The target is a PLD phosphodiesterase domain-containing protein from Campylobacterales, and the sequence shown may be a single domain of it.

Target sequence: MDTTVIKLFATLIDTSNFNAKNKAFKENIEKFSNLTAEAIQKQVNLELDLSEGATIETAQHKEYLLYALKNAKQAVYIHSPWVRHKVVKEYEKDIESALQKGIKVSIKYGLKPRNRFEKAPIDPESKMLFDKWDKSYPNFKANTDDNHSKILICDDEFMIVGSFNWLSFGGLADKDGDIRGETSSVVKNLDSIQKEIDKFKK

The site centers on target residues D134 to N143, which run from a helix through a loop into a strand, with L99 to G102 alongside. The binder is a nanobody, numbered sequentially along its chain.

Starting binder: QVQLQESGGGLVQPGGSLRLSCAASGDVRSIKVLGWYRQSPGKQRELVATINSEGGTNHVYSVKGRFTISRENAKNAWYLQMNSLKPEDTGVYYCHAKINAWLESWGQGTQVTVSS

All structures and binding effects here are computed, not measured. Each trial makes one or more swaps in the parent sequence, meaning the best design so far.

## Trial 1: N58Y, A101D, L103D

In CDR2, N58 hydrogen-bonds to the backbone of target Q100 and lies against Q100 and Y137. In CDR3, A101 grazes target K141 and N143, while L103 makes no lasting contact. The triple swap is predicted to be far weaker than the parent sequence and is dropped. It has no reliable pose, and no single swap can be blamed.

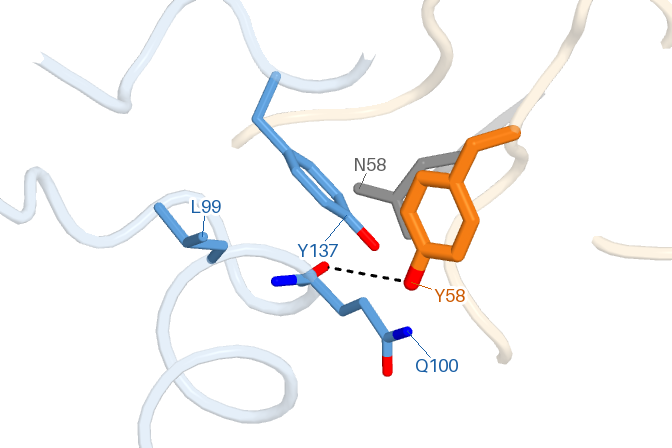
N58Y beside target L99, Q100 and Y137, with the old side chain gray, the new one orange and the target's residues blue. In every panel, a dashed line is a polar contact in that particular model; the text counts only contacts that most of the models share.

## Trial 2: K32Y, N52G, H96Y

K32 in CDR1 forms a salt bridge with target D134 and rests on K135. N52 in CDR2 brushes target K135 and S136, and H96 in CDR3 brushes P138. With these swaps, predicted affinity rises, and all three carry forward.

Y32 lies against D134 and K135, Y96 packs on P138, and G52 only skims K135. Binder V33 gains contact with K135 and Y137, while W102 leaves target K202. Better packing may outweigh the lost salt bridge, though this trial cannot divide the credit.

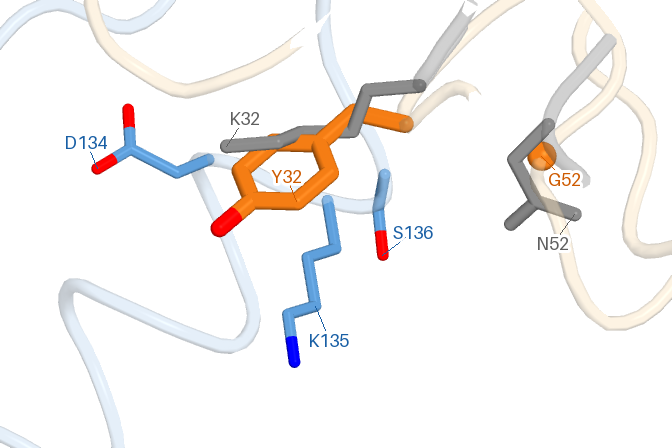
K32Y and N52G with target D134, K135 and S136.

## Trial 3: Y32N

The binder's Y32 covers target D134 and K135. Next to the parent sequence, the Y32N variant is predicted to bind far worse. N32 hydrogen-bonds to D134 and still touches K135, but a small amide apparently cannot replace a broad ring.

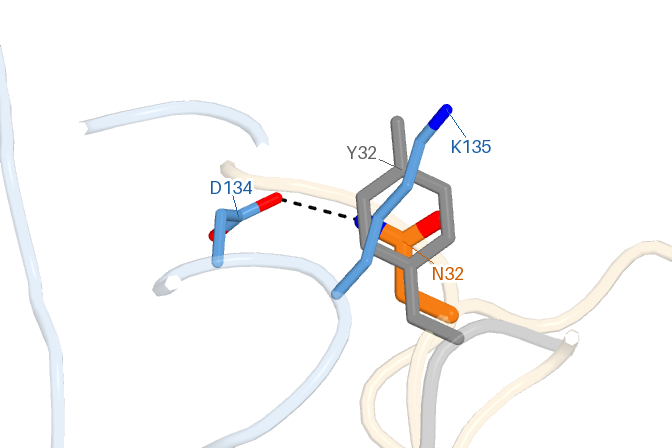
Y32N with target D134 and K135.

## Trial 4: G52W

The binder's G52 makes only glancing contact with target K135. Computed binding strength for G52W seems far lower than for the parent sequence. No dependable pose emerges, possibly because there is too little room for an indole beside the target helix.

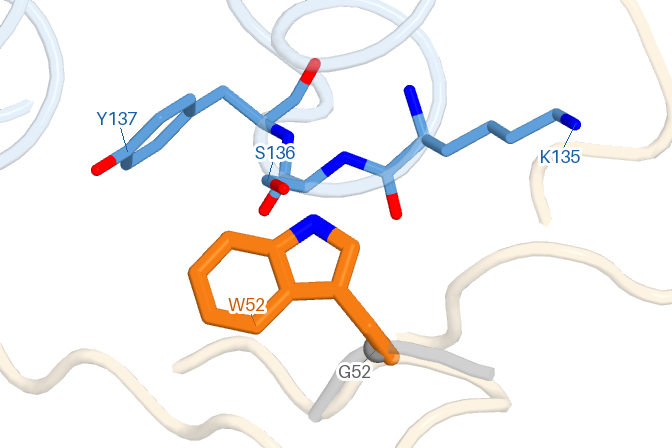
G52W overlaid on the parent's pose, near target K135, S136 and Y137.

## Trial 5: V33N, T50V, K98L

V33 in CDR1 sits against target K135 to P138, and T50 in CDR2 touches P138. K98 in CDR3 pairs with the charge of target D134 and hydrogen-bonds to the backbone of D134, Y137 and F140. Against the parent sequence, this combination is predicted to be far weaker, with no trustworthy pose. Leucine cannot make the lysine's polar bonds, but the other swaps may also contribute.

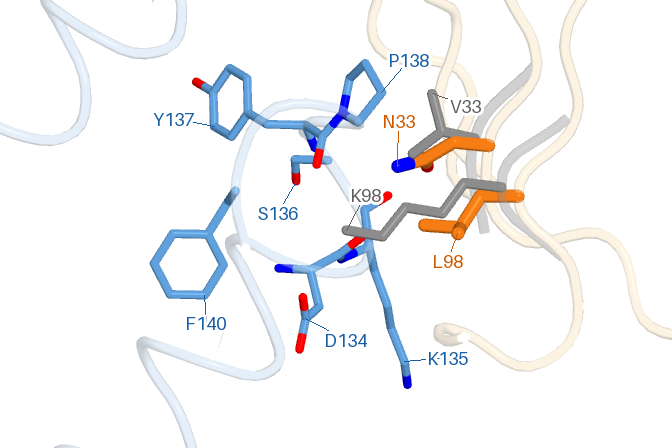
V33N and K98L overlaid on the parent's pose, with target D134 to P138 and F140.

## Trial 6: Y32K

This swap restores the starting lysine where Y32 meets target D134 and K135. When it goes into the binder, predicted affinity falls sharply, and the complex has no reliable pose. The ring therefore appears important alongside G52 and Y96. The contacts do not explain why lysine fares so much worse here than its earlier salt bridge would suggest.

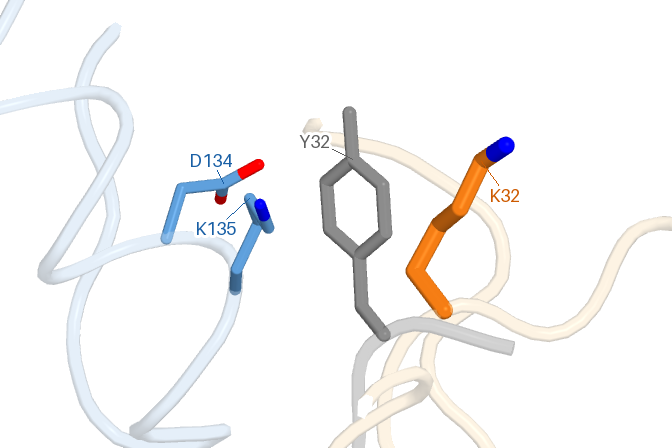
Y32K with target D134 and K135.

## Trial 7: Y32F

Phenylalanine removes only the hydroxyl from Y32, which rests on target D134 and K135. The Y32F variant is predicted to bind better and becomes the parent sequence. F32 keeps both contacts, and binder S53 gains a backbone-to-backbone hydrogen bond with K135, while L47 loses touch with target P138. The ring seems to be the useful part, perhaps by covering the hydrocarbon stretch of K135.

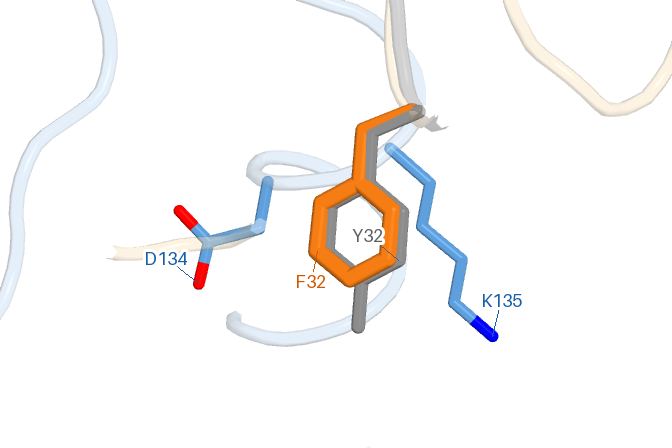
Y32F with target D134 and K135.

## Trial 8: A101H

In the current parent sequence, binder A101 hydrogen-bonds through its backbone to target K201. Predicted binding strength for A101H is higher, and the swap is kept.

H101 touches target D134 and hydrogen-bonds to D134, N143 and the backbone of A142, while its own backbone bonds to K141. Histidine can both donate and accept hydrogen bonds, which probably suits this polar edge. The gain comes despite losing S53's backbone-to-backbone bond.

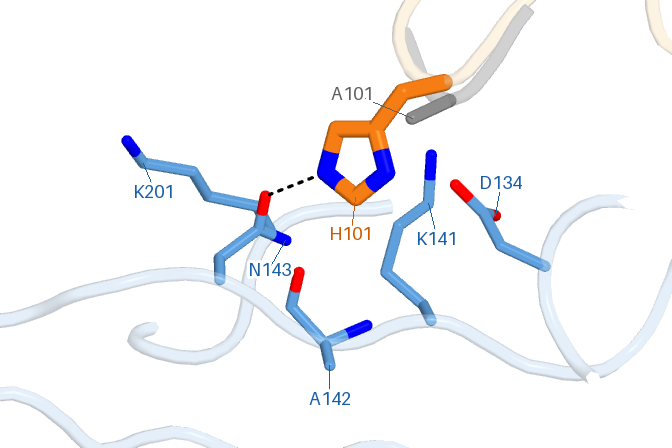
A101H with target D134, K141, A142, N143 and K201.

## Trial 9: V33F

The binder's V33 nestles against target K135, S136, Y137 and P138. V33F is predicted to be far weaker than the parent sequence and yields no convincing pose. Valine is already closely surrounded, so a phenyl ring probably does not fit.

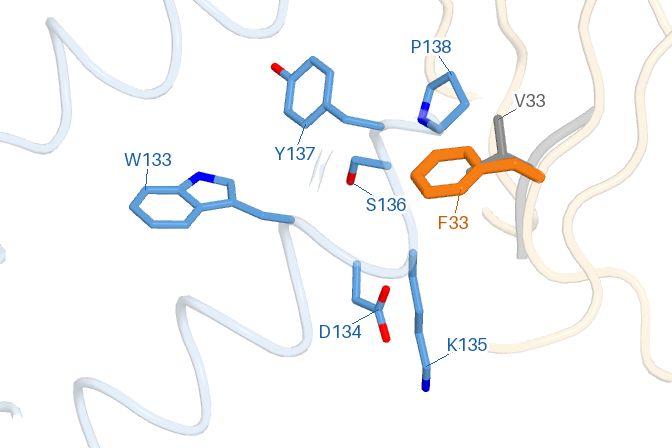
V33F overlaid on the parent's pose, with target W133 to P138.

## Trial 10: F32P

The binder's F32 lies across target D134 and K135. With proline in its place, computed affinity falls steeply, and no reliable pose remains. Proline removes the aromatic surface and may also distort CDR1.

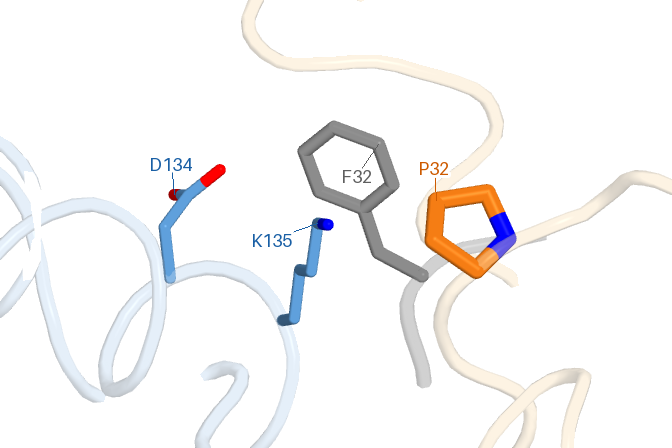
F32P with target D134 and K135.

## Trial 11: F32K

Lysine again replaces the ring that contacts target D134 and K135, this time with H101 in the binder. The variant is predicted to bind far worse than the parent sequence, and its placement is uncertain. The chance of a salt bridge evidently does not make up for lost ring packing.

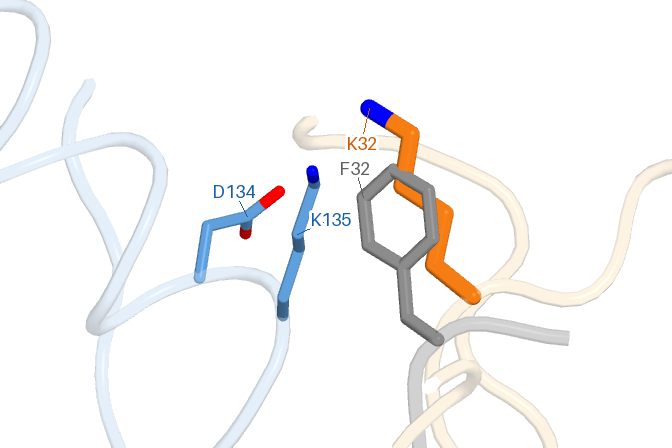
F32K with target D134 and K135.

## Trial 12: K98S

The binder's K98 bonds to the side chain of target D134 and the backbone of D134, Y137 and F140. Modelled binding strength for K98S is far below that of the parent sequence, with no dependable pose. Serine is short and uncharged, so it presumably cannot reach and satisfy this cluster of oxygens.

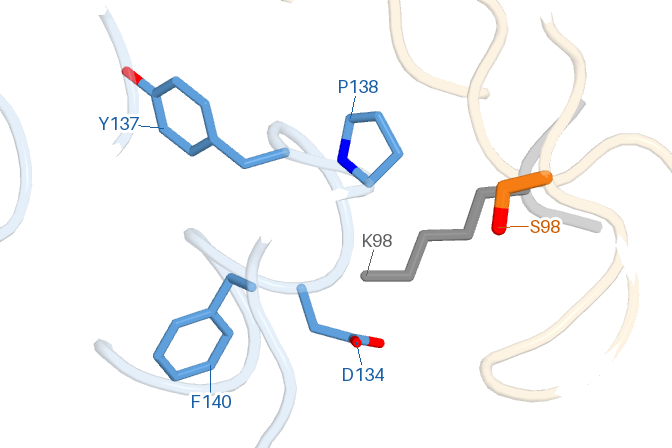
K98S with target D134, Y137, P138 and F140.

## Trial 13: T50W

The binder's T50 touches only target P138. T50W is predicted to be stronger than the parent sequence and carries forward.

W50 spreads over target Q100, Y137 and P138 and hydrogen-bonds to the backbone of S136. Binder L47 gains contact with target P138 and N139, and S53 recovers its backbone-to-backbone bond. N58 loses its packing and backbone bond to Q100, and H101 its packing on D134. The indole likely fills space that threonine leaves open.

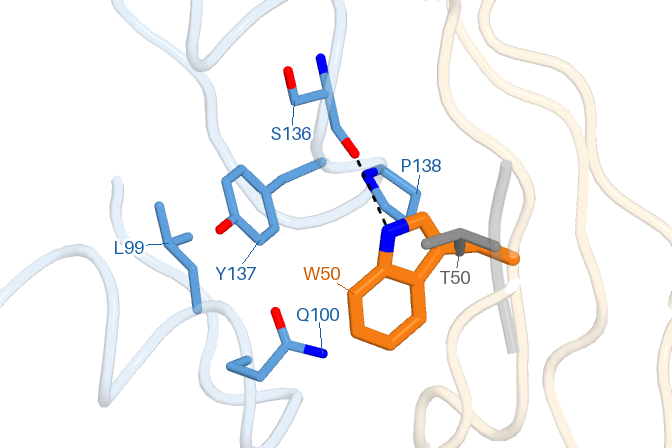
T50W with target L99, Q100, S136, Y137 and P138.

## Trial 14: E54F

E54 in CDR2 just reaches target S136. With phenylalanine there, predicted affinity holds about steady, and the parent sequence stays. F54 packs against target K132 and K135, but binder S53 loses a hydrogen bond to the K135 backbone. The two changes may cancel.

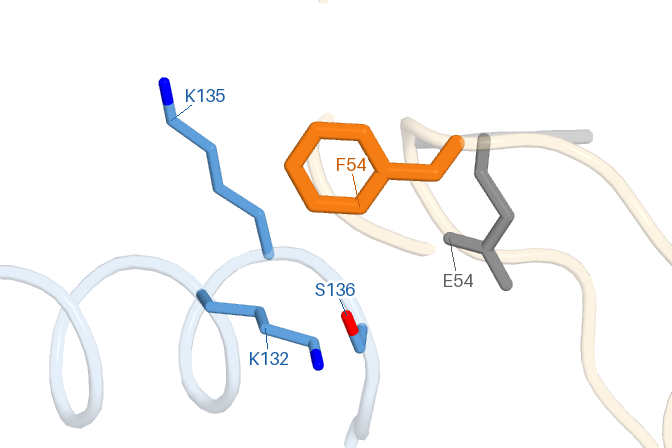
E54F with target K132, K135 and S136.

## Trial 15: G52R

The binder's G52 now skims target K135 and S136. Next to the parent sequence, G52R is predicted to bind worse. R52 touches S136 and binder Y96 gains a hydrogen bond to target K141, but S53 loses both its bonds to K135, and V33 leaves Y137. As with tryptophan, bulk here probably keeps CDR2 from settling against the helix.

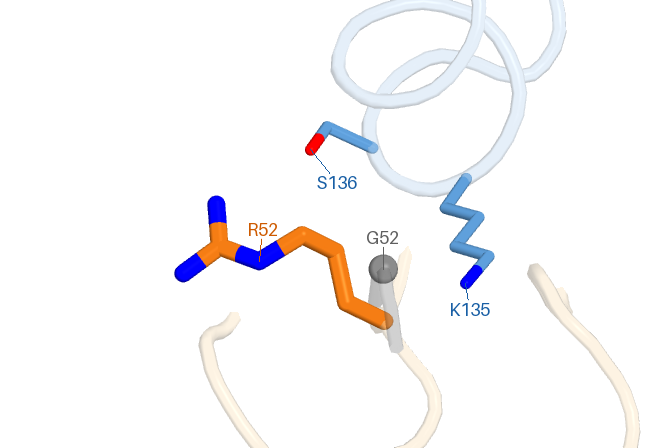
G52R with target K135 and S136.

## Trial 16: F32E, V33I, Y96S

In the binder, F32 covers target D134 and K135, V33 touches K135, Y137 and P138, and Y96 rests on P138. Predicted binding strength for the triple swap is far lower, so it is discarded.

E32 hardly reaches K135 and S96 has no stable contact, while I33 keeps valine's contacts and adds S136. Binder S53 loses its bonds to K135, and K98 its bond to Y137. Removing two rings and placing an acid near D134 could both hurt, but the effects cannot be separated.

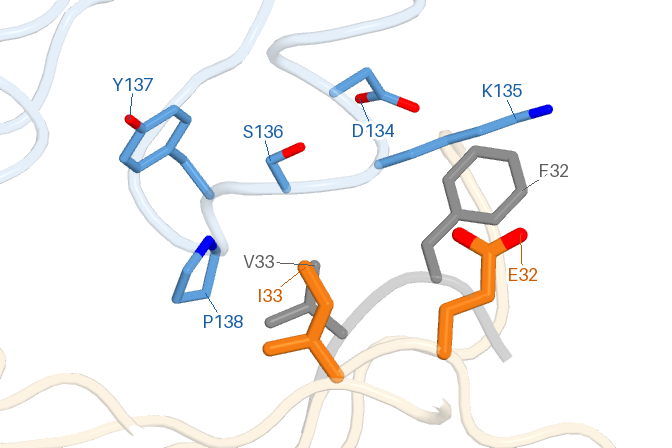
V33I and F32E with target D134 to P138.

## Trial 17: V33T

The binder's V33 contacts target K135, Y137 and P138. V33T is predicted to be roughly equivalent to the parent sequence, which is retained. T33 keeps Y137 and P138 and trades K135 for S136. Threonine shares valine's branched shape, suggesting that fit matters more here than being strictly nonpolar.

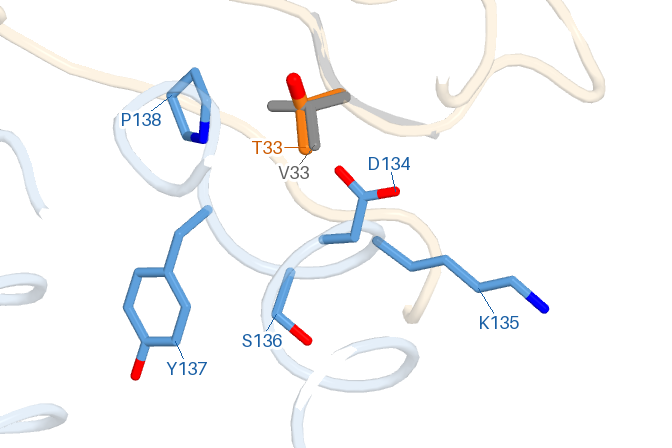
V33T with target D134 to P138.

## The resulting design

The best design comes from trial 13 and differs from the start by K32F, T50W, N52G, H96Y and A101H. It is predicted to bind far better than the starting nanobody, with a confidently modelled interface.

Final binder: QVQLQESGGGLVQPGGSLRLSCAASGDVRSIFVLGWYRQSPGKQRELVAWIGSEGGTNHVYSVKGRFTISRENAKNAWYLQMNSLKPEDTGVYYCYAKINHWLESWGQGTQVTVSS

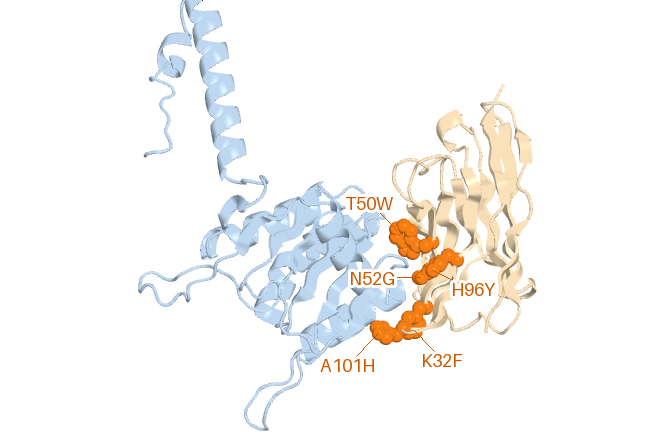
The whole final complex, with the target pale blue, the binder pale orange and side chains that differ from the start as orange spheres.

## What the target wants

The predictions favor a binder that packs around target K135 to P138 and supplies polar partners for D134 and the nearby backbone. Binder position 98 wants its long, positive lysine, and histidine at 101 extends the hydrogen bonding to the target strand.

Aromatic rings are favored at binder positions 32 and 50: phenylalanine over D134 and K135, and tryptophan across Q100, Y137 and P138. Binder Y37, L47 and Y96 also pack on P138, though none is tested alone. Position 33 suits a small branched residue, valine or threonine. Glycine at 52 does better than either large residue tried, probably because it lets S53 reach the K135 backbone.

The predictions argue against bulk at 33 or 52, shortening K98, and replacing the ring at 32 with lysine, asparagine or proline. Extra contacts, as with phenylalanine at 54, do not always improve predicted binding.